Antibody Fv design against a Paenibacillus antibiotic biosynthesis monooxygenase

The starting design was an Fv whose heavy chain (HC) and light chain (LC) met over a helix of a Paenibacillus antibiotic biosynthesis monooxygenase, with CDR-H3 reaching across neighbouring loops. All structures and binding effects described here were computed, and none was measured. Numbering is sequential along each chain.

Target sequence: MFIVTRTTIIEAGNSEEVLKRFSEDKPVDGMEGLIDRIVMVNTKSKEHEEVVMIIRWESKEAWKNWEKSDVHIQGHRENRGQQPPAYIISTDVKTYDVHAVKKGKASN

Starting design: VH: QVQLPESGPRLVKPSETLSLTCSVSGESSINNILSLTWIRQHPGKGLEWIGNIYYSGYLAYSPSLKTRLTISIDTSKNQFYLRLNSATAADTAVYYCARELLQDYLDGYYTLEEVVWGQGTTVTVSS VL: DIVMTQSPLSLPVTPGEPASISCRSSQSLLTSNGKNLLDWYLQKPGQSPQLLIYLASKRASGVPDRFSGSGSGTYFTLKISRVEAEDVGVYYCMQALPRSSTFGQGTKVEIK

Computed backbone of the complex, before any changes:
Amino acid sequence: MFIVTRTTIIEAGNSEEVLKRFSEDKPVDGMEGLIDRIVMVNTKSKEHEEVVMIIRWESKEAWKNWEKSDVHIQGHRENRGQQPPAYIISTDVKTYDVHAVKKGKASN
Amino acid sequence: QVQLPESGPRLVKPSETLSLTCSVSGESSINNILSLTWIRQHPGKGLEWIGNIYYSGYLAYSPSLKTRLTISIDTSKNQFYLRLNSATAADTAVYYCARELLQDYLDGYYTLEEVVWGQGTTVTVSS
Amino acid sequence: DIVMTQSPLSLPVTPGEPASISCRSSQSLLTSNGKNLLDWYLQKPGQSPQLLIYLASKRASGVPDRFSGSGSGTYFTLKISRVEAEDVGVYYCMQALPRSSTFGQGTKVEIK
Repeated sequence: MFIVTRTTIIEAGNSEEVLKRFSEDKPVDGMEGLIDRIVMVNTKSKEHEEVVMIIRWESKEAWKNWEKSDVHIQGHRENRGQQPPAYIISTDVKTYDVHAVKKGKASN
Repeated sequence: QVQLPESGPRLVKPSETLSLTCSVSGESSINNILSLTWIRQHPGKGLEWIGNIYYSGYLAYSPSLKTRLTISIDTSKNQFYLRLNSATAADTAVYYCARELLQDYLDGYYTLEEVVWGQGTTVTVSS
Repeated sequence: DIVMTQSPLSLPVTPGEPASISCRSSQSLLTSNGKNLLDWYLQKPGQSPQLLIYLASKRASGVPDRFSGSGSGTYFTLKISRVEAEDVGVYYCMQALPRSSTFGQGTKVEIK
């Protein structure tokens, strides 16, 4: 299992637009080896809100196949020159090789 | 302030391997690079695409150079390599690397236009 | 393999006059999402190439509005509404499809 996380820090009061956009269908959603894509929000701070996207892949190889795909590369090039909205403070992308998974009783 | 210095021997003998390194420095981590492209320019001529390497390891080579060409990456050193075997005088050129950043591939396409070129390095192939 | 063909290859100009450069692609650069993956570059004397136009018609950051791009599919045009002395150099079109990045031959713009 290989996990990619995307953490977006947003000016308070503006996370709804980000949540809407991240919840739309994406070309990545049709890729072989994608387990799921989870969108989460934290609005506890008065100054900042946080939206986290967790993308779970069956393997690092499945993730690499997405990254090298024509649809991914073309998507970047088609969308060149777009500016992030002013309420986006920062974005941080991290990748994780999953070392262990412990299933809970609610696991399906 | 991303820097893309190209480096390697400036003089190469015929039949030897032309070897160049493109080093990525500055704030940009290698994880933010979508692709690196090698381009060359013969004296008094136009730009010639050599090939691309994507951070994932995907490669595309110019058909005219493909049989002699190897492009590779060392992600631990933030370095990209060009190897052109069996060099001839026709390979004399200024060699550039250029990189395209991966800004946003998952959140609705907030992609900035960031293509940065190196300063170029001259390689001469002669006896 | 996609061949890019520019015309003219040499373009002497008088400052203040308009200039136009054409670029033809052997294959369509129009994607299924209605985007043309065609870039224009300028290489000024002694410098690395710099991006002028992307997506056929969008000006790169810091590029003056006297530069405009147009066209679709297999035929594209770069226009300079009023040439200035700083605009001299070699102009290249480039296709930006995922599998390659091939250039036109270049158009040398110089003051006559």

The LC surrounded target Glu78 with Thr31, Asn33, Lys35, Leu37 and Leu55, and formed salt bridges from Asp39 to target Arg80 and from Arg99 to target Asp70. Both chains held target Arg77, while CDR-H3 extended to target Arg6, Arg21 and Phe22. Each step edited the template, the best design so far, and was compared with it.

The first step, LC T31R in CDR-L1, sharply decreased predicted affinity. Thr31 had rested against target Gln74 and Glu78 and hydrogen-bonded to the latter; with arginine, the complex could not be modelled reliably. Despite its complementary charge, the long side chain was probably a poor fit so close to the helix.

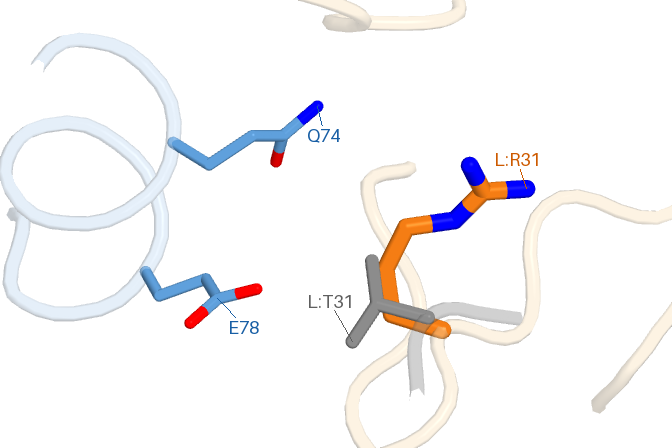
LC T31R beside target Gln74 and Glu78, with the old side chain in gray, the new one in orange and target residues in blue. The close-ups each come from a single predicted structure, whose polar contacts are dashed; the description keeps to bonds found in a majority of the models.

HC Y109H + LC L97F left predicted binding essentially unchanged. In CDR-H3, Tyr109 had only grazed target Asn79 and Gln82, and histidine likewise grazed Arg21. LC residue 97 kept its hydrogen bond to target Arg77, which used the backbone and so needed no particular side chain.

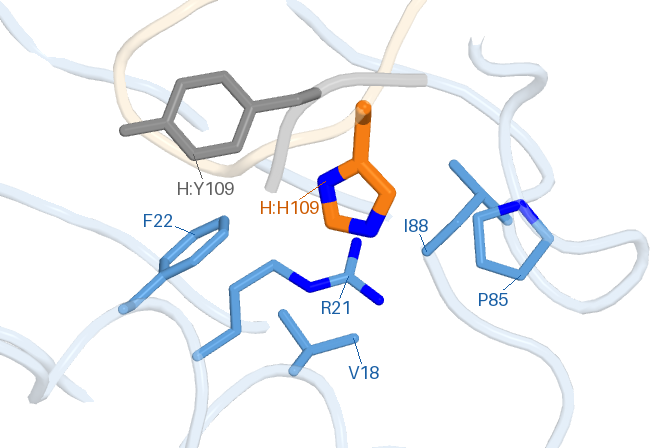
HC Y109H near target Arg21, Phe22 and Pro85, with the old binder laid onto the new pose.

LC T31I had a negative predicted effect. Isoleucine still touched target Glu78 but lost the hydrogen bond and the Gln74 contact, and LC Asn33 no longer packed against Glu78. Together with the arginine result, this suggested that the position suited a small side chain with a hydroxyl.

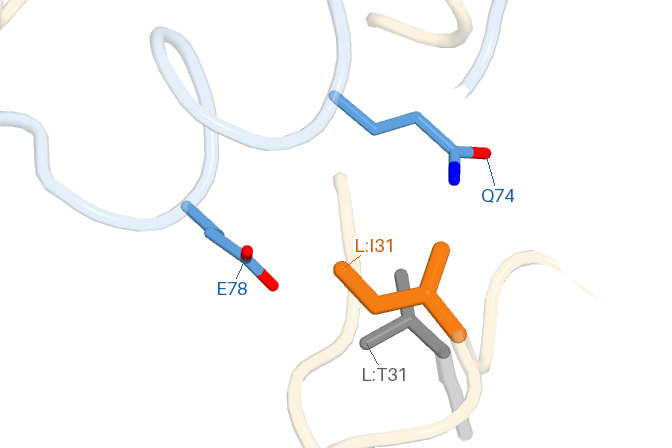
LC T31I with target Gln74 and Glu78.

With HC E113D + LC A96S, predicted affinity held level. HC Glu113 had merely brushed target Gly81, whereas the shorter aspartate formed a salt bridge with Arg80. LC residue 96 retained its backbone bond to target Arg77. HC Thr111 lost its backbone bond to target Gly81, possibly offsetting the new charge pair.

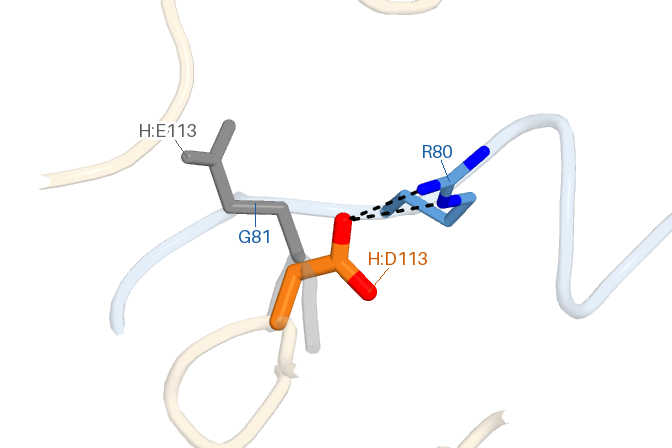
HC E113D with target Arg80 and Gly81.

HC L106P made little difference to predicted binding. Leucine had lain against target Val28 and Ile55; in a shifted pose, proline met Phe22 and Ile88. This part of CDR-H3 apparently could trade one hydrophobic patch for another.

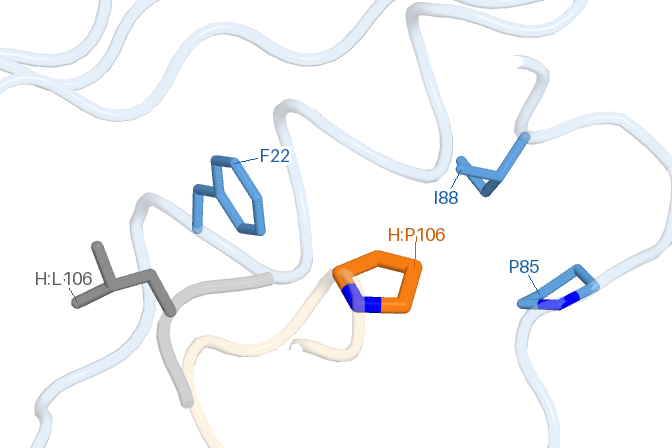
HC L106P near target Phe22, Pro85 and Ile88, with the old binder laid onto the new pose.

The predicted effect of HC D104W was neutral. The salt bridge from Asp104 to target Arg6 gave way to tryptophan packing against Val93. Either that bridge contributed little or the nonpolar contact made up for it.

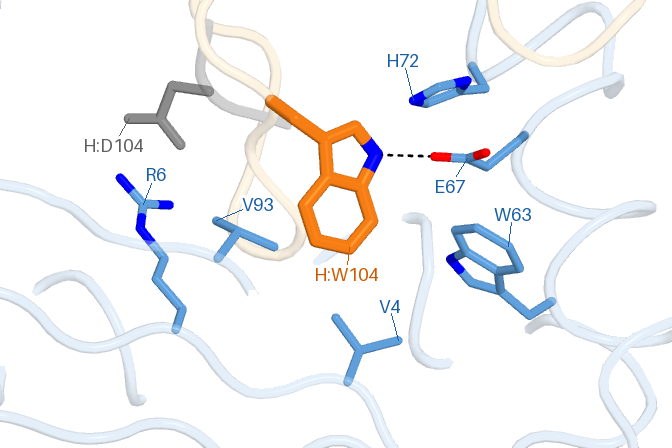
HC D104W near target Arg6, Trp63 and Val93.

HC E100Q + LC Y54D was predicted to impair binding severely, and no dependable pose emerged. The edits removed the charge that had paired HC Glu100 with target Arg77, and the LC framework ring that had covered target Arg80 and Gly81. Their effects could not be separated here.

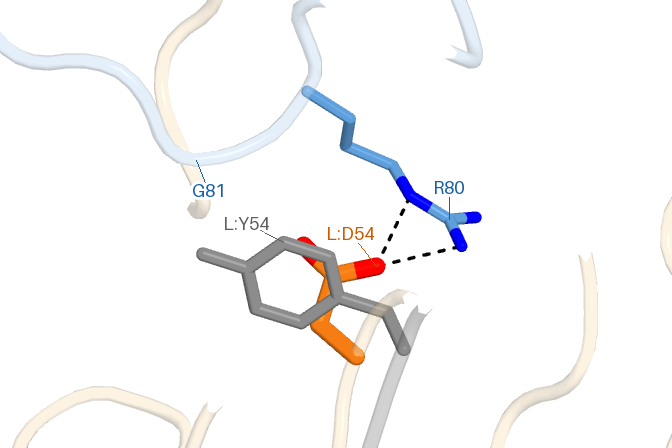
LC Y54D with target Arg80 and Gly81.

After LC Y54N alone, predicted binding was unchanged. Asparagine only skimmed target Arg80, while HC Glu100 gained a salt bridge to it. The ring therefore seemed dispensable, so the preceding loss may have come from neutralising Glu100, adding an acid at LC 54, or both.

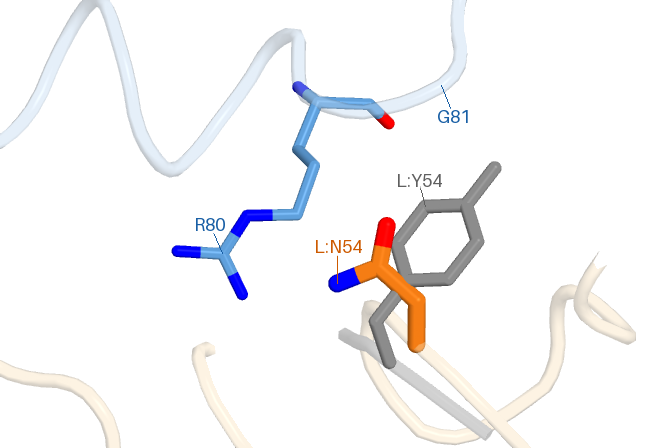
LC Y54N with target Arg80 and Gly81.

HC Y105W neither increased nor decreased predicted affinity appreciably. Tyrosine had leaned on target His72 and His76, while tryptophan found no consistent partner, suggesting that those contacts mattered little.

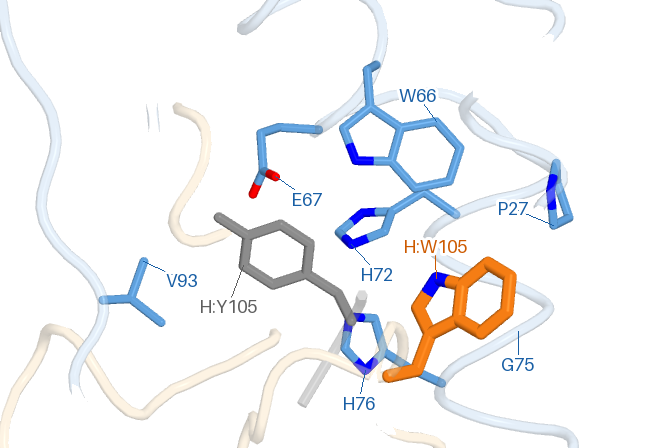
HC Y105W near target Trp66, His72 and His76.

HC Y105F + HC E113D also left predicted binding about where it was. Phenylalanine kept target His72 and exchanged His76 for Pro27, Trp66 and Gly75, but HC Tyr110 lost target Gln83 and Pro84. This time Asp113 only brushed target Arg80 and Gly81, so its earlier salt bridge looked unreliable.

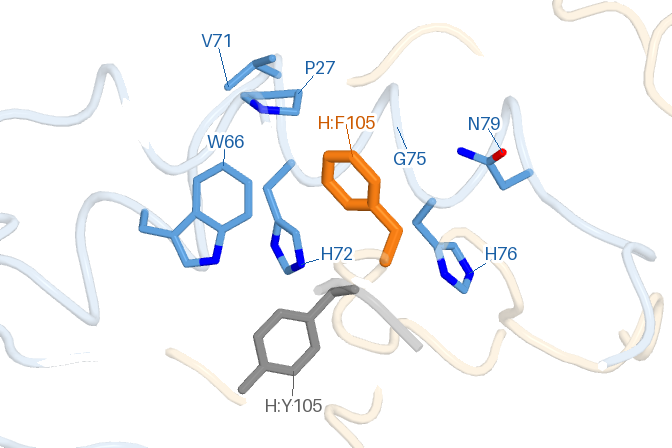
HC Y105F near target Pro27, Trp66, His72 and Gly75.

For HC I33V + HC L102G, the predicted effect was negligible. Neither residue at position 33 in CDR-H1 held a lasting contact. Glycine gave up most of Leu102's packing against target His76, perhaps compensated by a new hydrogen bond from HC Thr111 to that histidine. The starting design was still the template.

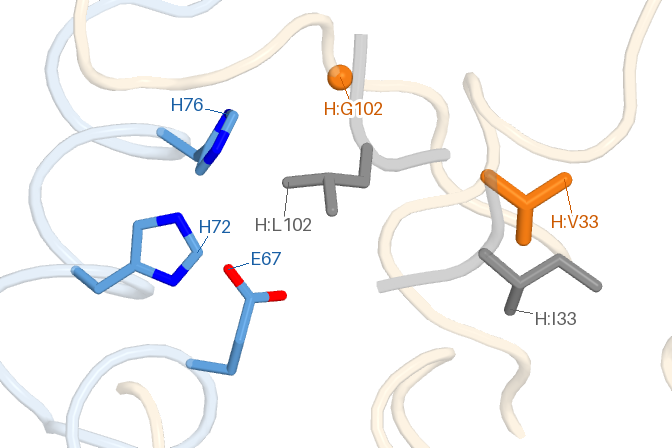
HC L102G and HC I33V near target Glu67, His72 and His76.

HC D104T + LC K35Y increased predicted affinity and became the template. Threonine abandoned the salt bridge to target Arg6 and only grazed Thr91, while tyrosine took over lysine's contact with target Glu78, offering a broad ring in place of a flexible chain. The pose shifted: HC Glu100 switched its salt bridge from target Arg77 to Arg80, and HC Tyr105 moved from target His72 and His76 to Pro84. Neither edit was tested alone, so the gain belonged to the pair.

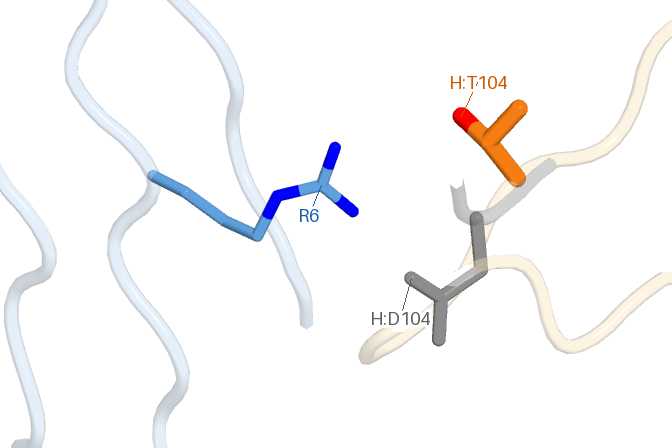
HC D104T with target Arg6.

With HC L106Y, predicted binding was improved, and this edit was carried forward too. In the template's pose, leucine had touched target Val18, Arg21 and Phe22. Tyrosine kept these and reached Thr8, Pro85 and Ile88, while HC Ile30 gained target Thr95. The larger ring probably filled this mostly nonpolar patch between helix, strand and loop more completely than leucine, or than proline had earlier.

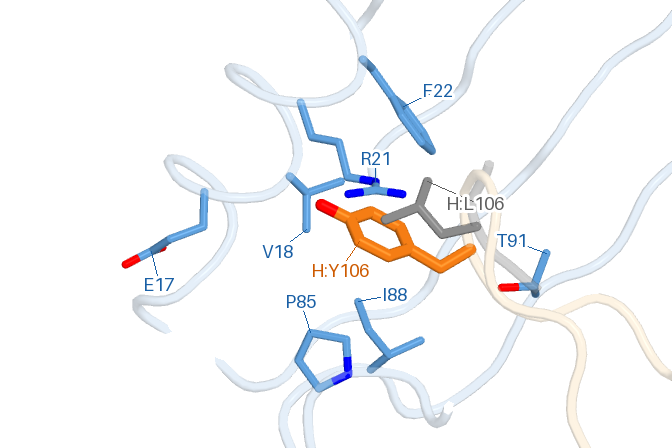
HC L106Y among target Val18, Arg21, Phe22, Pro85 and Ile88.

HC S56N + LC L97F reduced predicted binding. In CDR-H2, asparagine kept serine's contact with target Glu67 and added a hydrogen bond to its backbone, while LC Phe97 preserved the bond to target Arg77. However, HC Ile30 lost target Trp63, Val93 and Thr95, which may have outweighed the local gain. L97F had been tolerated in another pair, but on an earlier template, so the cause remained uncertain.

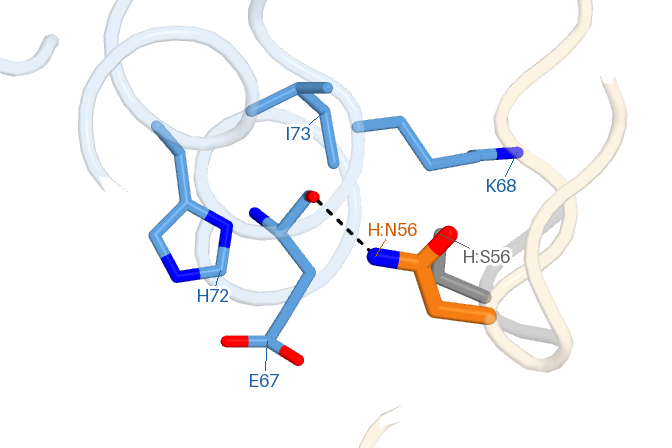
HC S56N near target Glu67, Lys68 and Ile73.

Under HC Y58R + HC L102G, predicted affinity decreased. Arginine retained Tyr58's packing against target Lys68 and Ile73, replaced its hydrogen bond to Asp70 with a salt bridge, and bonded to the Lys68 and Ser69 backbone. Glycine lost Leu102's contacts with target His76 and Arg80, the pose shifted, and HC Ile30 again left its patch. The added polar bonds apparently did not repay the lost packing, though neither edit was isolated.

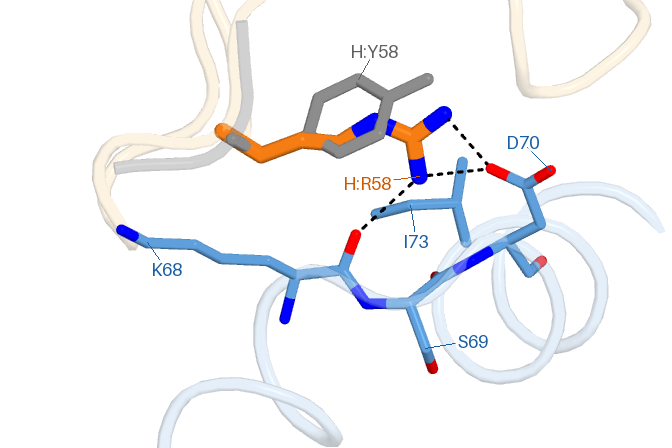
HC Y58R with target Lys68, Ser69, Asp70 and Ile73.

HC E100W had a strongly negative predicted effect. In this template Glu100 had only lightly touched target Arg80; tryptophan packed against it, but the pose moved and HC Ile30 lost the same contacts. Both designs lacking this glutamate fared much worse, suggesting that an acid mattered near target Arg77 and Arg80 even without a steady salt bridge.

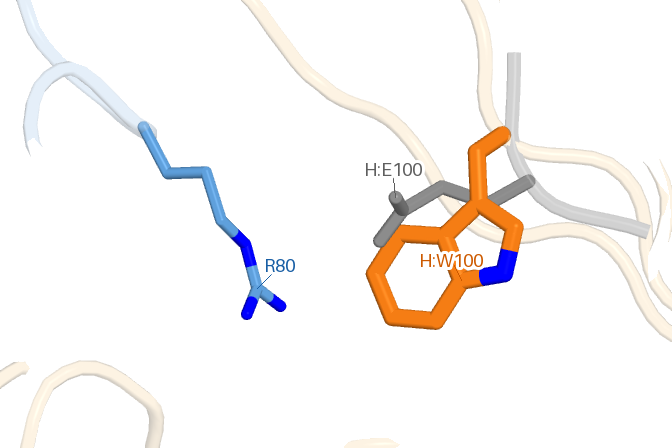
HC E100W with target Arg80.

The best design overall carried HC D104T + HC L106Y + LC K35Y. Its predicted binding was greatly improved over the start, although the modelled interface was only moderately confident.

Final design: VH: QVQLPESGPRLVKPSETLSLTCSVSGESSINNILSLTWIRQHPGKGLEWIGNIYYSGYLAYSPSLKTRLTISIDTSKNQFYLRLNSATAADTAVYYCARELLQTYYDGYYTLEEVVWGQGTTVTVSS VL: DIVMTQSPLSLPVTPGEPASISCRSSQSLLTSNGYNLLDWYLQKPGQSPQLLIYLASKRASGVPDRFSGSGSGTYFTLKISRVEAEDVGVYYCMQALPRSSTFGQGTKVEIK

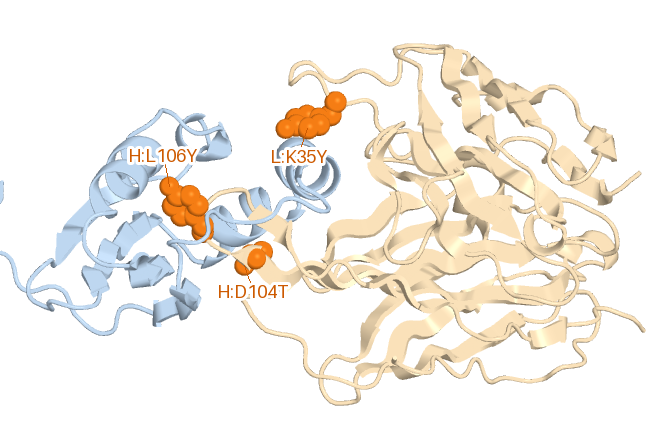
The final complex, with the target in pale blue, the binder in pale orange and the side chains that differ from the start as orange spheres.

The predictions favored a binder anchored on target Arg77, Glu78 and Arg80, with a small hydroxyl side chain at LC 31 and glutamate at HC 100. They favored a large aromatic at HC 106 against target Val18, Phe22, Pro85 and Ile88, on a template pairing HC Thr104 with LC Tyr35. Nonpolar packing of HC Ile30 against target Trp63, Val93 and Thr95 looked worth preserving, while HC 105 and LC 54 tolerated some change. The changes to avoid were long or purely nonpolar residues at LC 31, bulk or loss of charge at HC 100, and extra polar bonds from CDR-H2 that came with lost packing elsewhere.